Nanobody variants against a Reticulibacter mediterranei nucleotide pyrophosphohydrolase

The target was a nucleotide pyrophosphohydrolase from Reticulibacter mediterranei, with the sequence MEVSEMILMTRRVTRLFDKLVDEWQPSVMVTELVGEVGTLADSIMIREGHRPPRKSNDTIDLEDDVVDVLFMLIRIADHYDIDLEQAYKNMILETHEKLERRLHDRTVSKNGTSWQSS

The starting nanobody, numbered sequentially along its chain, was QVQLQESGGGLEQAGDSLRLSCAASGLTDNFRYMGWFRQAPGKEREFVAYISEDGGSTYYTNSVKGRFTISRDNAKNTVYLQMNSLKPEDTAVYYCARTKNVWRGRLPEDVHYWGQGTQVTVSS

Nothing was measured experimentally, and all structures and binding effects are computational predictions.

The first variant combined L27P and N30R in CDR1 with W103F in CDR3. L27 had rested against the target's R54, and N30 had only grazed its I46, T59 and I60. W103 had lain among the target's V13, F17, W24, E32, F71 and R75, with a backbone hydrogen bond to E32. With these mutations, the binder was predicted to bind much less strongly than the parent sequence. It could not be placed on the target with confidence, and no single mutation could be blamed.

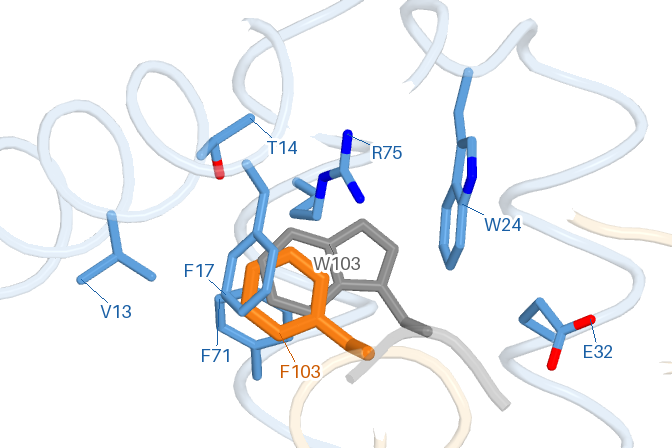
W103F is shown with target V13, F17, W24, F71 and R75, the old side chain in gray, the new one in orange and the target's residues in blue. Each close-up shows one of several predicted models, with close polar atoms joined by dashes; a bond that most other predictions lack is treated as absent in the text.

The next variant paired N30R and W103F with D29S, at a position whose backbone had hydrogen-bonded to the target's R54. The computation gave weaker binding, and the starting design remained the parent sequence. Again there was no reliable pose to explain the loss.

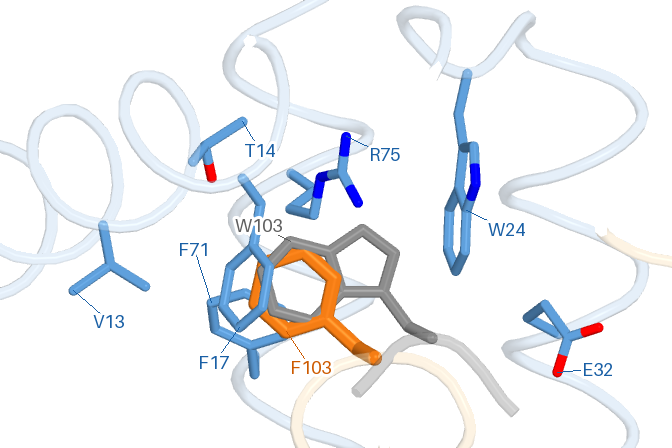
W103F is shown among target V13, T14, F17, W24, E32, F71 and R75.

D29K, Y59T and V102F were tried together. Besides D29's bond to R54, this affected Y59 in CDR2, which had covered the target's W24, V28 and T31, and V102 in CDR3, which had touched its W24 and E32. Scoring suggested poorer binding, so the set was dropped. The binder shifted, with K29 hardly reaching R54, T59 hydrogen-bonding to E32, and F102 lying against E32 and G35. Its R32 and Y33 gained hydrogen bonds, but its K100 lost a salt bridge to target D65, and its N101 lost bonds to target E36 and D68. Loosening CDR3 from these acidic residues may have outweighed the gains.

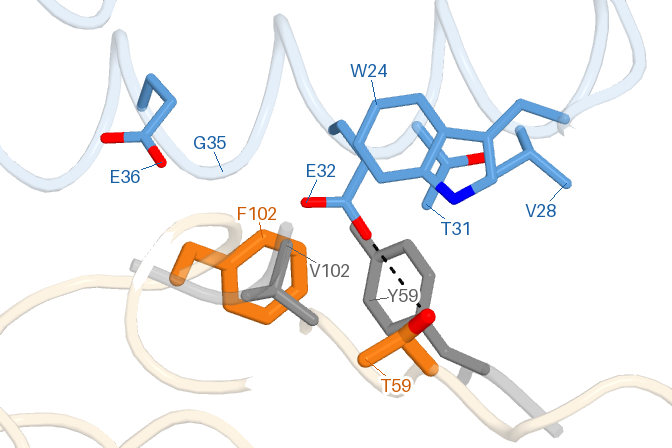
V102F and Y59T are shown with target W24, V28, T31, E32, G35 and E36.

L27P was then made alone, replacing the leucine that leaned on the target's R54. Affinity was expected to fall, and the mutation was not kept. P27 made no lasting contact, and R54 also lost its hydrogen bond to the binder's D29 and its salt bridge to the binder's E53. In this pose, the leucine probably helped hold R54 where those partners could reach it.

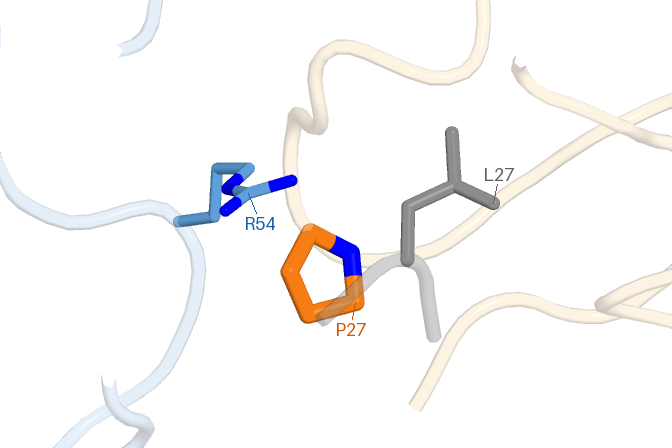
L27P is shown beside target R54.

Another variant carried T28I, N30D and Y33E, all in CDR1. T28 had touched the target's K55, N30 had made only glancing contacts, and Y33 had skimmed the target's E32, G35 and E36. This binder was predicted to bind far less avidly than the parent sequence and was discarded. No dependable pose emerged, although adding carboxylates near an acidic surface could plausibly have caused repulsion.

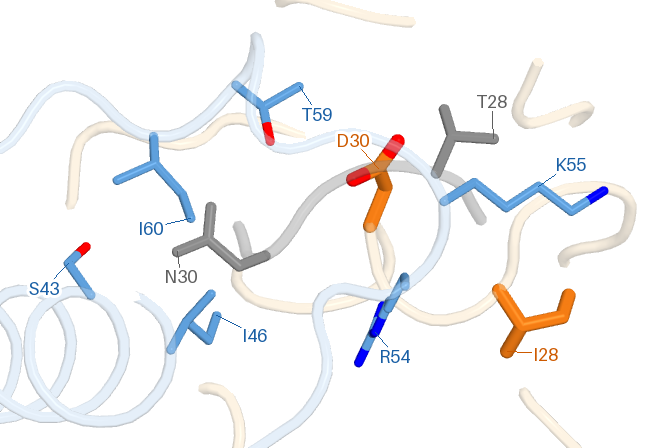
N30D and T28I are shown with target S43, I46, R54, K55, T59 and I60, the variant laid onto the earlier design's pose.

T28Y, D29Y and N101D came next. T28 and D29 had contacted the target's K55 and R54, respectively, and N101 had hydrogen-bonded to its E36 and D68. So edited, the binder was predicted to bind much less strongly, and the parent sequence stood. The pose was uncertain. An aspartate at 101 would lack the amide's hydrogen-bond donor and face negative charges, but its effect could not be separated from that of the bulky tyrosines.

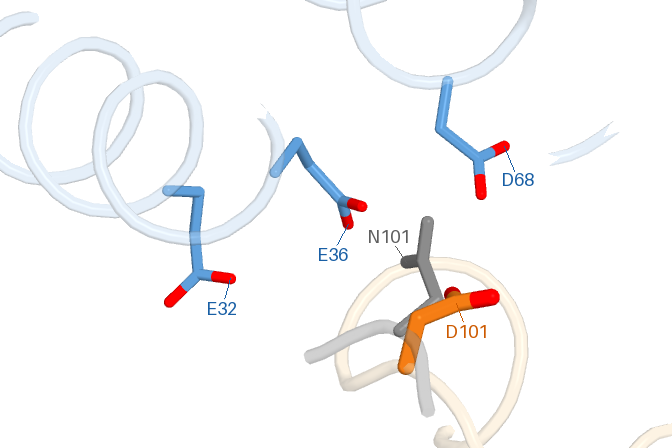
N101D is shown with target E32, E36 and D68.

L27P and N30R were then combined with R106I. L27 had contacted target R54 and N30 had sat at the fringe, while R106 in CDR3 had lain across the target's F17, V21 and W24 and hydrogen-bonded to the backbone of its D22. Tighter binding was computed, and this variant became the parent sequence. In a shifted pose, P27 met the target's K55, and R30 formed a salt bridge with its D65 while lying against T39 and the like-charged R54. I106 settled on the target's F17 and L20, a hydrophobic surface suited to an aliphatic side chain. The binder's R32 exchanged target D42 for E32 and E36. Since L27P and N30R had fared badly alongside W103F, the benefit seemed to depend on the combination.

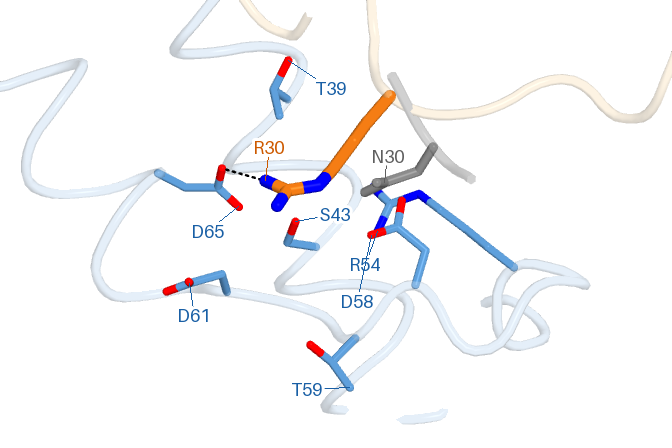
N30R is shown with target T39, S43, R54, D58, T59, D61 and D65.

Y59I replaced a tyrosine that now lay on the target's W24 and V28 and hydrogen-bonded to its E32. Scoring pointed to poorer binding, so tyrosine was retained. I59 touched the target's V21 and W24 but could not form the hydrogen bond, and the binder's P27 came away from target K55. Tyrosine probably suited this site because it offered both a broad ring for packing and a hydroxyl for the carboxylate.

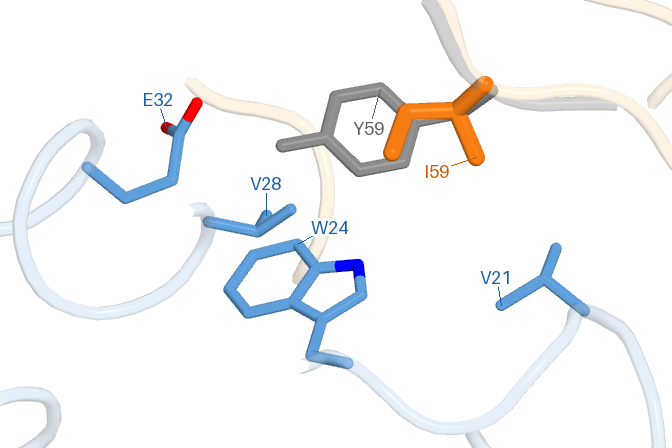
Y59I is shown with target V21, W24, V28 and E32.

The following variant altered CDR3 with N101Y, W103N and H112N. N101 had bonded to the target's E36 and D68, W103 had nestled among its F17, W24, E36, D68, F71 and M72, and H112 had made no persistent contact. Predicted affinity fell sharply, and none of the mutations was kept. Without a credible pose the cause remained open, though a small polar residue at 103 would be expected to fill a largely hydrophobic pocket poorly.

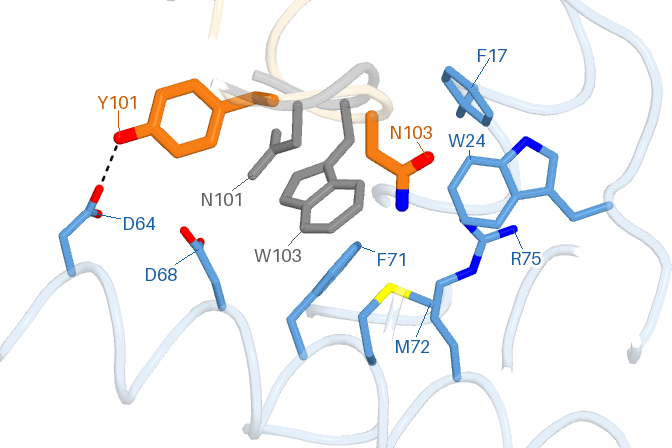
W103N and N101Y are shown with target F17, W24, D64, D68, F71, M72 and R75.

D29S, W103F and D110G were applied together. Neither aspartate had a stable contact in the parent sequence, and W103 occupied the pocket around the target's F17 and F71. This binder was expected to bind more avidly, and all three mutations were carried forward. S29 hydrogen-bonded to the target's D42, F103 fitted against its V13, F17 and F71, and G110 stayed clear of it. The binder's R30 was also no longer close to the positive charge of target R54. Phenylalanine may have matched the nonpolar part of the pocket in this pose, though it had appeared in two unsuccessful variants of the starting design. Removing negative charge near an acidic target may also have helped.

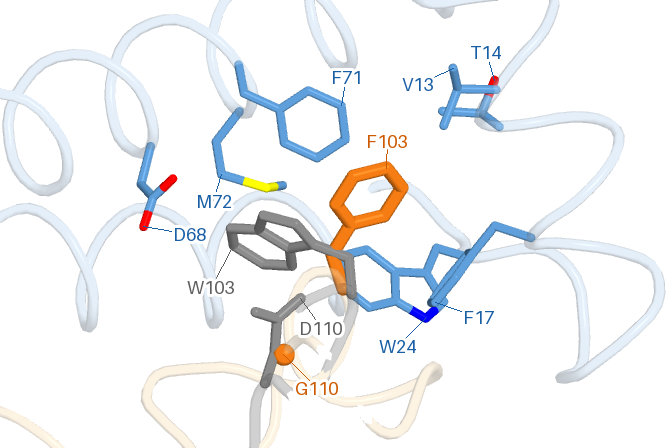
W103F and D110G are shown with target V13, T14, F17, W24, D68, F71 and M72.

R32Q, Y33K and Y59N changed binder residues that converged on the target's E32. R32 had formed salt bridges with E32 and E36, both tyrosines had hydrogen-bonded to E32, and Y59 had also covered the target's W24 and V28. The edited binder was predicted to bind far less strongly and was set aside. The pose moved, Q32 had no regular partner, and K33 and N59 only brushed the surface. The binder's R30 also lost its salt bridge to target D65. Dismantling the network around E32 was the likely cause, and the lysine's charge apparently did not compensate.

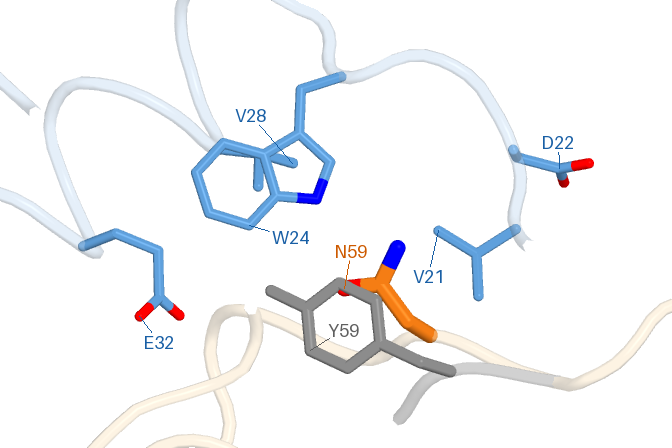
Y59N is shown with target V21, D22, W24, V28 and E32.

S29D restored the original aspartate in place of the serine that bonded to the target's D42. Computed binding was essentially unaltered, and the parent sequence kept S29. D29 formed a salt bridge with target R54, while the binder's R32 lost its bridge to target E32. These changes may have offset each other, and the result suggested that the earlier gain owed more to W103F, D110G or both than to D29S.

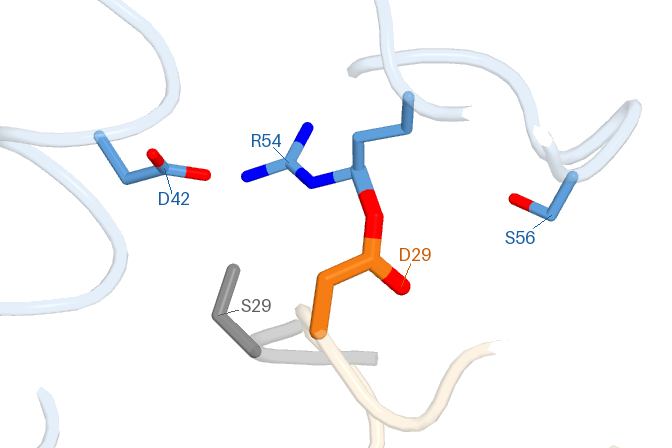
S29D is shown with target D42, R54 and S56.

F31V, S57G and I106V each shortened a binder side chain. F31 had rested on the target's D58, S57 had barely met its T31 and E32, and I106 had lain on its F17 and L20. Scoring suggested roughly unchanged binding, and the parent sequence stayed. V106 kept the same partners, V31 only grazed target I60, and G57 had no steady contact. The binder's R30 and K100 gained packing on I60, while S29 lost its bond to target D42. The trimmed atoms either contributed little or were compensated for.

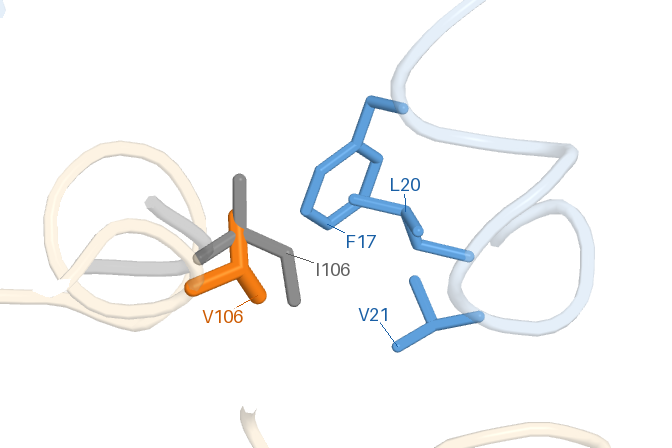
I106V is shown with target F17, L20 and V21.

R30G, Y33G and H112F followed. R30 had formed the salt bridge to the target's D65, Y33 had both packed against and hydrogen-bonded to its E32, and H112 had skirted its D58. Affinity was expected to drop steeply, so the variant was not adopted. G30 scarcely touched target R54, G33 and F112 had no consistent partners, and the binder's S29 and F31 lost their contacts too. The glycines probably both removed useful side chains and made CDR1 more flexible.

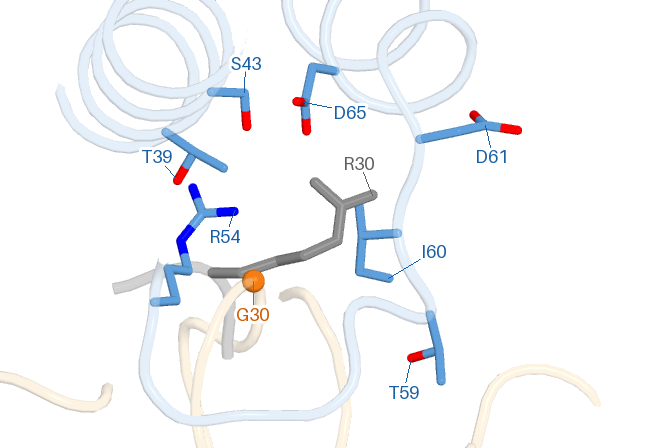
R30G is shown with target T39, S43, R54, T59, I60, D61 and D65.

F31D was made alone, replacing the ring that lay against the target's D58. This binder was predicted to bind more avidly than the parent sequence and replaced it. D31 sat near the like-charged D58, so its own contact did not explain the gain. Around it, the binder's P27 packed against target S56, T28 made a backbone hydrogen bond to S56, and S29 switched from target D42 to D58. The mutation may have let CDR1 settle more closely along this target loop.

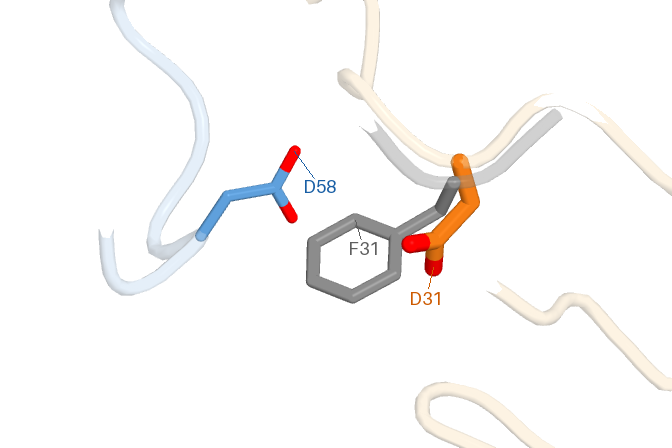
F31D is shown beside target D58.

R30T, K100N and F103Y were then combined. R30 had paired with the target's D65, hydrogen-bonded to its S43 and D58, and lain along R54. K100 had formed salt bridges with target E36, D65 and D68, and F103 had contacted target V13, F17 and F71. With these mutations, the binder was predicted to bind much less strongly, and the parent sequence was kept. T30 bonded to target R54 and N100 to target T39, while CDR1 lost its new contacts with S56 and the bond from S29 to D58. Y103 stayed in the pocket and added a hydrogen bond to target R75, so losing the positive charges seemed the likelier cause, although no mutation was isolated.

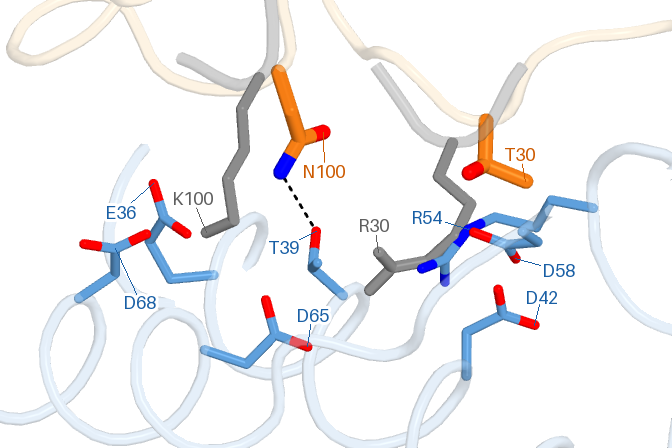
R30T and K100N are shown with target E36, T39, D42, R54, D58, D65 and D68.

The best design overall carried L27P, D29S, N30R, F31D, W103F, R106I and D110G. It had a confidently modelled interface and was predicted to bind far better than the starting nanobody. Its sequence was QVQLQESGGGLEQAGDSLRLSCAASGPTSRDRYMGWFRQAPGKEREFVAYISEDGGSTYYTNSVKGRFTISRDNAKNTVYLQMNSLKPEDTAVYYCARTKNVFRGILPEGVHYWGQGTQVTVSS

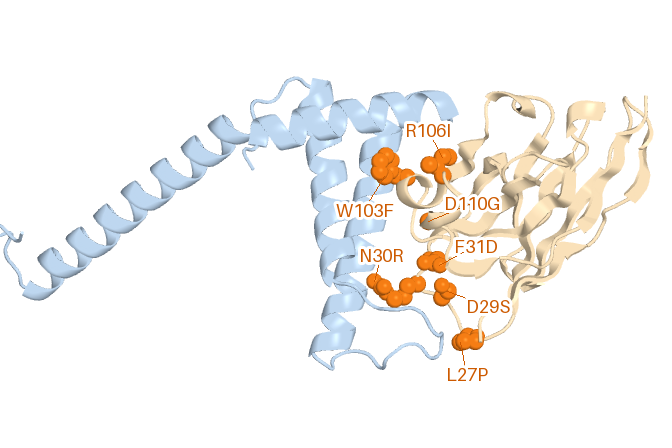
The whole final complex is shown with the target in pale blue, the binder in pale orange and the side chains that differ from the start as orange spheres.

Overall, the predictions favored positive charges and hydrogen-bond donors facing the target's acidic E32, E36, D64, D65 and D68. The binder supplied these through R30, R32, K100 and R104, together with N101, Y33 and Y59. The target's hydrophobic patch of V13, F17, L20, W24 and F71 was best matched by an aromatic ring at binder position 103, flanked by V102 and an aliphatic residue at 106. Along the target loop from R54 to D58, the models preferred a close-lying CDR1 with aspartate over phenylalanine at 31, and accepted either serine or aspartate at 29.

The predictions argued against replacing Y59, stripping the basic residues, putting carboxylates at 30, 33 or 101, or placing a small polar residue at 103, although only the Y59 preference was tested singly. L27P and W103F appeared in improved variants only in particular combinations, so neither could be assumed to help in another background.